Scientist: The target is a MaoC family dehydratase from Sphingomonadaceae. What is the site like?

Colleague: It combines exposed strands with neighbouring loops and helices, offering hydrophobic patches bordered by charged residues.

Scientist: The target sequence is: MPISTLDEIRSKIGQPVGSSDWIEVGQDRISQFADATEDHQFIHVDPKAAEAAGLGGTIAHGFLSLSLLSRMAADVMLIPDTTKMALNYGLDRVRFLAPVKAGKRVRGHFTLDGIDEKSPGQLLIRQTVTVEIEGEDKPALTAQWLGLIFT

The starting design, a 91-residue helical minibinder, is: GKKLEFSEEQLEELADYISDTFDYYVDYYYGGDDDDEDYLDEFTAEDAENLFLLALEFAQGITPEEVPEFKKLFEELLEEVMERRRRRRRR

Structure prediction before any mutation:
Amino acid sequence: MPISTLDEIRSKIGQPVGSSDWIEVGQDRISQFADATEDHQFIHVDPKAAEAAGLGGTIAHGFLSLSLLSRMAADVMLIPDTTKMALNYGLDRVRFLAPVKAGKRVRGHFTLDGIDEKSPGQLLIRQTVTVEIEGEDKPALTAQWLGLIFT
Amino acid sequence: GKKLEFSEEQLEELADYISDTFDYYVDYYYGGDDDDEDYLDEFTAEDAENLFLLALEFAQGITPEEVPEFKKLFEELLEEVMERRRRRRRR
Repeated sequence: MPISTLDEIRSKIGQPVGSSDWIEVGQDRISQFADATEDHQFIHVDPKAAEAAGLGGTIAHGFLSLSLLSRMAADVMLIPDTTKMALNYGLDRVRFLAPVKAGKRVRGHFTLDGIDEKSPGQLLIRQTVTVEIEGEDKPALTAQWLGLIFT
Repeated sequence: GKKLEFSEEQLEELADYISDTFDYYVDYYYGGDDDDEDYLDEFTAEDAENLFLLALEFAQGITPEEVPEFKKLFEELLEEVMERRRRRRRR
């Protein structure tokens, strides 16, 4: 994760802070996620059935696309230089907007919404993430993501 | 395949999902402060396909053989949502 001073990060509140590298969402990844989550709906795991049903192939689970946020954040998320620990604190809202077809690449676009001192030495960082699908103008999802930083 | 059967409760849940997802989707892409624009006229076939695939995932348990009947149901529910919005606009 990129490291900055807290003052530099606060100066970016309300602004885009970066975009991740592309991540391929191939069928192998989707099938592994199906195994891990026990969600084997044919639309995720059976390309022949999905094609025969007129769907044009399989799609990723919405939660797979969401789960990639922590990998995307590694490229982008600004973190104070005084940080001792950072936690995935949760999400205020997630909306799925478009399917990610197997084999497409995705990337996250991060906007810093705010930084609040929750208690001494604890910062709540709020970000909006939009997950772009390569070659499409409609994103896979938008999420309001919360990080808890201990300093 | 067997015929697709939903309970009344399941149909309500699906309709609620489609209505909420449609409203958010339209607001996200076509929403704005221009009162003269008709947001419903900007909704495309691609938008409908996106919502259909999201609804198909949401429904869970739809078999490949049931997809054509589910798609017809989805299109009927989406049209009801859109017609309800058109009536509010005309009032």

Colleague: All structures and effects here are computed predictions, assessed at the interface, rather than measurements. Each design mutates the baseline, the best binder so far.

Scientist: What does E57N do in helix 2?

Colleague: It is predicted to diminish binding sharply. Binder Glu57 rests against target Ile43 and His44 and hydrogen-bonds with Gln41, His44 and the Gly62 backbone. The mutant has no reliable placement, perhaps because the shorter, neutral asparagine cannot sustain that network.

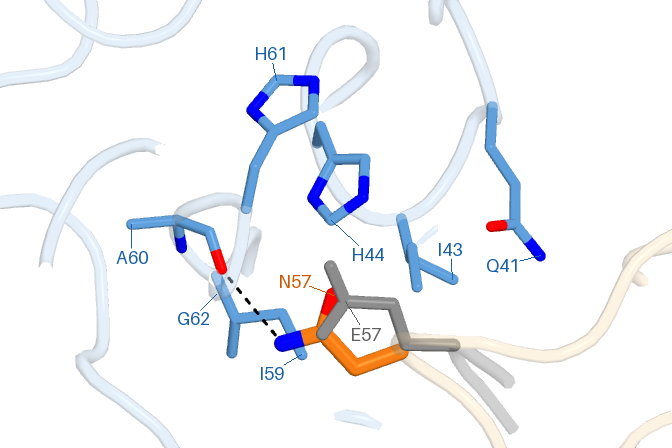
E57N near target Gln41, His44 and Gly62, with the old side chain gray, the new orange and target residues blue. Throughout, dashed lines are the polar contacts of just the one model drawn; the description keeps to bonds found in a majority of the models.

Scientist: And T63L, in the loop before helix 3?

Colleague: Predicted binding is greatly diminished. Either residue only grazes target Phe42, so local contacts don't explain it. Elsewhere, contacts shift, and binder Asp20 loses its salt bridge to target Arg95.

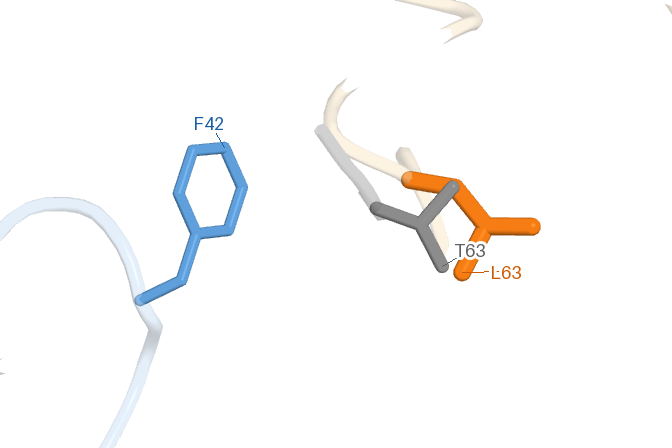
T63L beside target Phe42.

Scientist: What about Y24H+T63V?

Colleague: The pair is expected to diminish binding severely. In helix 1, binder Tyr24 lies across target Arg95, Leu97 and Thr142. Smaller, more polar histidine may suit those strands poorly, but the complex is uncertain and either mutation could be responsible.

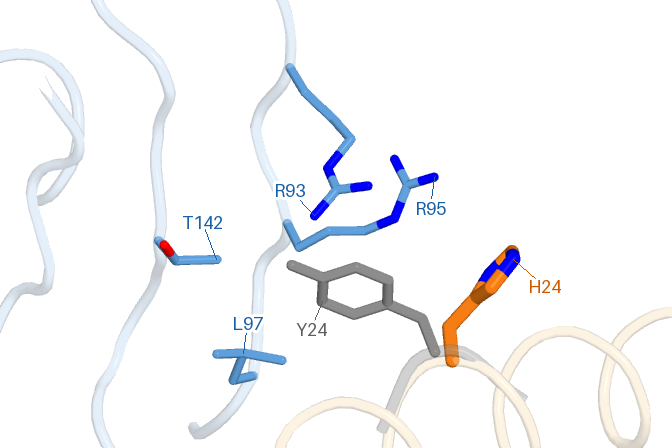
Y24H among target Arg93, Arg95, Leu97 and Thr142.

Scientist: How does D47L+Q60D fare?

Colleague: It is predicted to diminish binding substantially. Binder Asp47, in helix 2, forms a salt bridge with target Lys138, which leucine cannot do, and the binder's loop residue Gln60 leans on target Gln41. Neither replacement keeps a consistent contact, and their effects can't be separated.

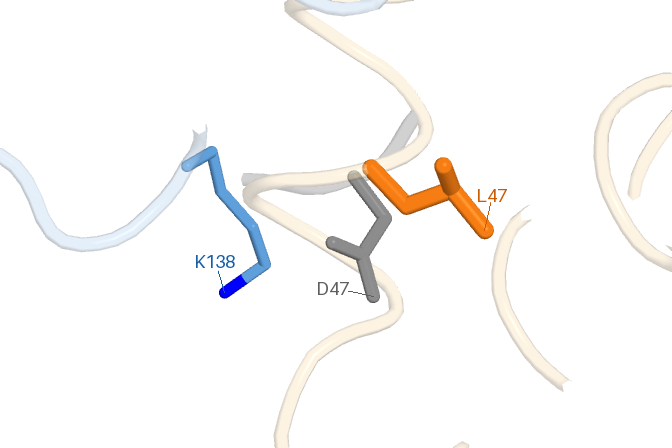
D47L beside target Lys138.

Scientist: And L11I, in helix 1?

Colleague: Predicted binding is essentially unchanged. Neither side chain steadily engages the target, and the starting design remains the baseline.

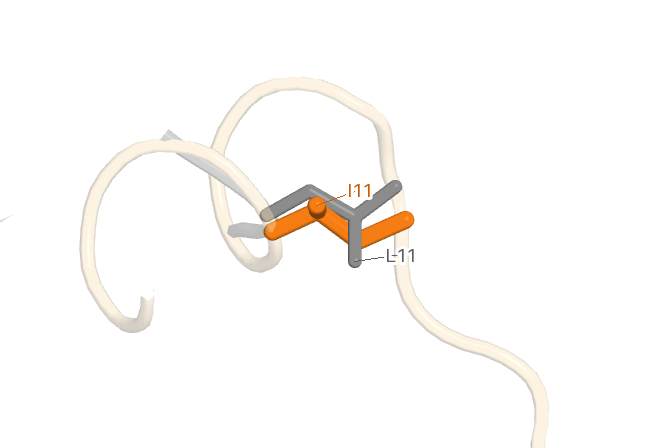
L11I, with no target residue close enough to draw.

Scientist: What happens with E57Y+Q60T?

Colleague: Modelled binding is heavily diminished, and no dependable bound arrangement emerges. Bulky tyrosine probably cannot reproduce binder Glu57's hydrogen bonds. That fits E57N, although Q60T may contribute.

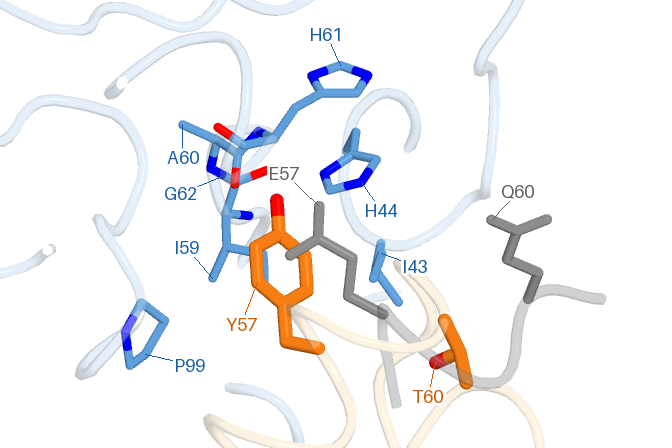
E57Y+Q60T laid onto the earlier design's pose, near target Ile43, His44 and Gly62.

Scientist: What about K71R, in helix 3?

Colleague: Binding is predicted to stay about level. Unlike lysine, arginine brushes target Gly54 and Leu55, apparently too lightly to matter. The mutation isn't kept.

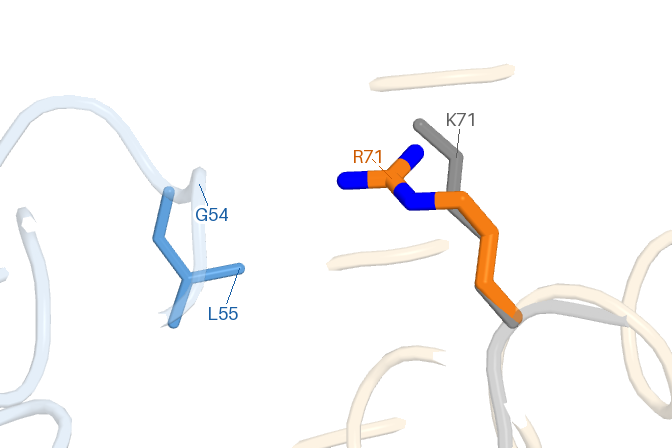
K71R near target Gly54 and Leu55.

Scientist: And Y24F+Q60G?

Colleague: This design is predicted to boost binding and becomes the baseline. Binder Phe24 keeps tyrosine's contacts with target Arg95, Leu97 and Thr142 and adds Arg93, while binder Gly60 only skims target Gln41. A ring without the hydroxyl may sit better against the arginines' aliphatic stems, or glycine may relax the loop. Neither mutation can be credited alone.

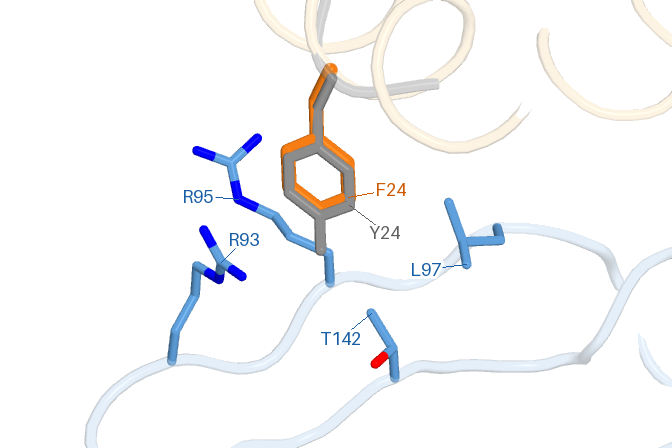
Y24F among target Arg93, Arg95, Leu97 and Thr142.

Scientist: What does Y25V+Y30Q do in helix 1?

Colleague: It is expected to diminish binding strongly. Binder Tyr25 rests on target Leu97, which valine scarcely reaches, and glutamine loses binder Tyr30's light contact with target Lys138. The salt bridge to target Arg95 also disappears. The rings may help seat this helix.

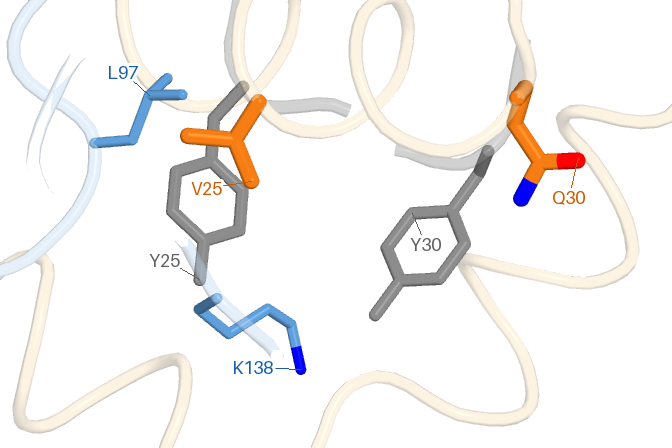
Y25V+Y30Q near target Leu97 and Lys138.

Scientist: How about Y28F+I62L?

Colleague: Predicted binding diminishes steeply. Binder position 28 still meets target Leu97, Pro139 and Thr142, and position 62 still grazes target Phe42. Binder Phe24 loses target Arg93, but the contacts don't clearly explain so large an effect.

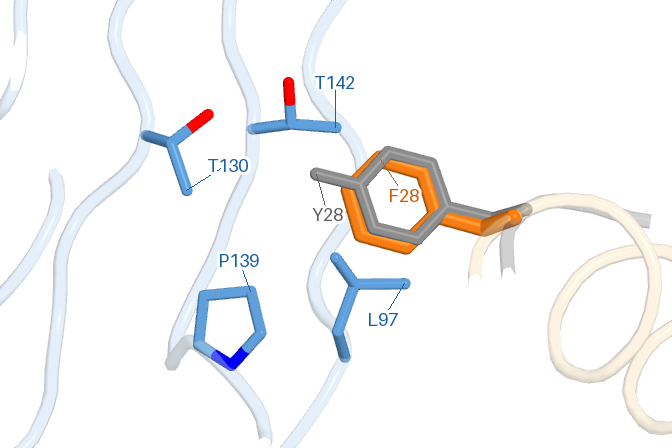
Y28F among target Leu97, Thr130, Pro139 and Thr142.

Scientist: And R89K, near the end of helix 3?

Colleague: No real change in binding is predicted, so the baseline stays. Both residues are positive, and neither holds a target contact.

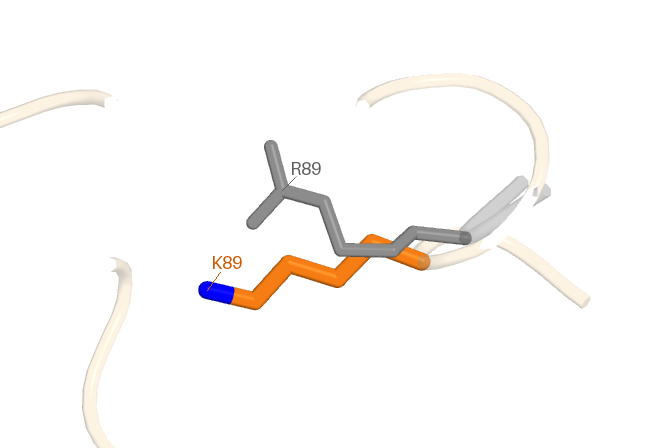
R89K, with no target residue near enough to show.

Scientist: What about Y29I, in helix 1?

Colleague: It is predicted to boost binding and joins the baseline. Binder Tyr29 touches target Leu97, Lys138 and Pro139, whereas isoleucine retains just Lys138. A compact hydrophobic side chain may fit more comfortably beside that loop, though the contacts alone don't explain the gain.

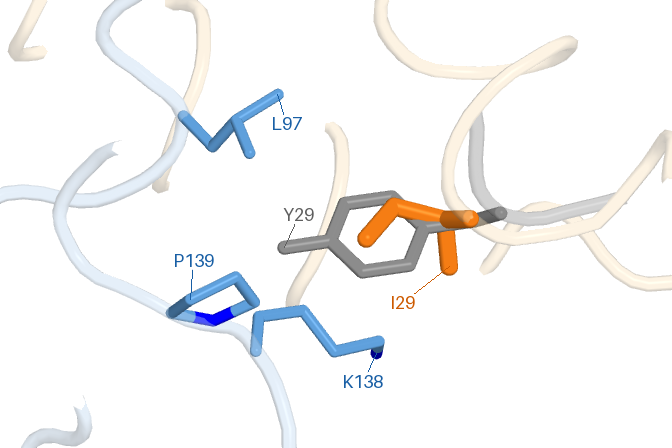
Y29I near target Leu97, Lys138 and Pro139.

Scientist: How does I62V+K71R compare?

Colleague: Expected binding is about the same. Binder Val62 skims target Phe42 as isoleucine does, and binder Arg71 again brushes target Gly54 and Leu55. Both look peripheral, and neither is kept.

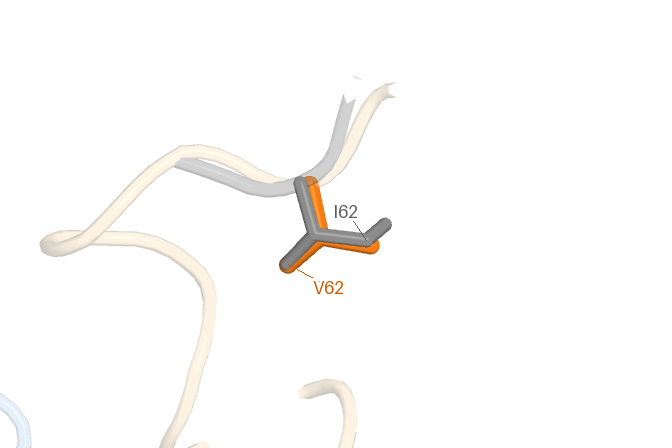
I62V, with no target residue close enough to draw.

Scientist: And S19A+A48E?

Colleague: Modelled binding holds roughly steady, leaving the baseline in place. These positions, in helices 1 and 2, have no persistent target contact before or after.

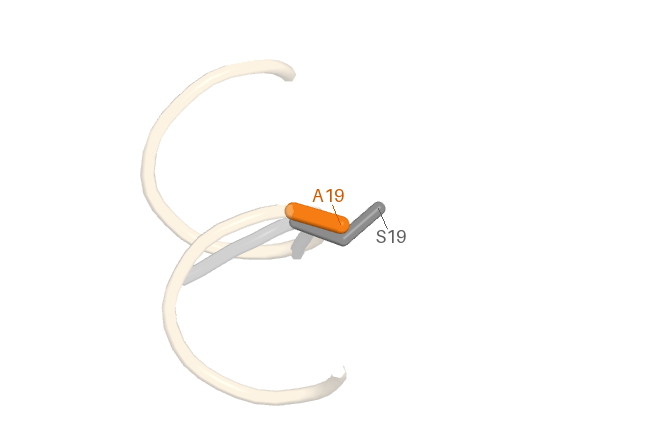
S19A, with no target residue near enough to show.

Scientist: What does I29V+L53Y do?

Colleague: It leaves predicted binding much the same and isn't adopted. Binder Val29 still meets target Lys138. In helix 2, Tyr53 keeps leucine's contact with target Pro99, adds Leu55 and Ile59, and hydrogen-bonds to the Leu55 backbone. Contacts with target Arg93 and Ala49 vanish, possibly offsetting those gains.

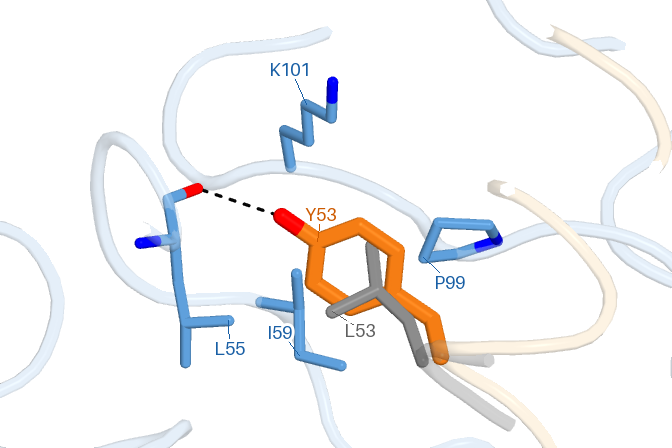
L53Y among target Leu55, Ile59, Pro99 and Lys101.

Scientist: Which design is best overall?

Colleague: The one carrying Y24F+Y29I+Q60G, predicted to boost binding greatly over the start, with a confidently modelled interface. Its sequence is: GKKLEFSEEQLEELADYISDTFDFYVDYIYGGDDDDEDYLDEFTAEDAENLFLLALEFAGGITPEEVPEFKKLFEELLEEVMERRRRRRRR

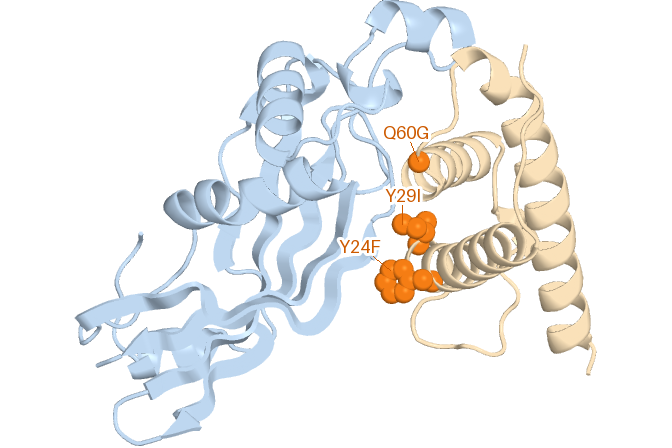
The final complex, with the target pale blue, the binder pale orange and side chains that differ from the start as orange spheres.

Scientist: So what does this target want from a binder?

Colleague: The predictions favor aromatic residues at binder positions 24, 25 and 28 around target Leu97, with Tyr28 hydrogen-bonding to target Thr142, and a compact hydrophobic residue at binder position 29. They also favor keeping binder Glu57 for its hydrogen bonds around target His44.

In the best model, binder Phe52, Leu53, Leu54 and Leu56 cover target Ile43, Leu55, Phe96, Leu97 and Pro99, while binder Pro64 and Val67 cover target Phe42. Binder Asp20 and Asp47 pair with target Arg95 and Lys138, respectively.

The predictions disfavor replacing binder Glu57 or putting leucine at 63. Less certainly, since those mutations come in pairs, they disfavor histidine at 24, removing the charge at 47, and losing the tyrosines at 25, 28 and 30. Extra contacts alone don't ensure better predicted binding.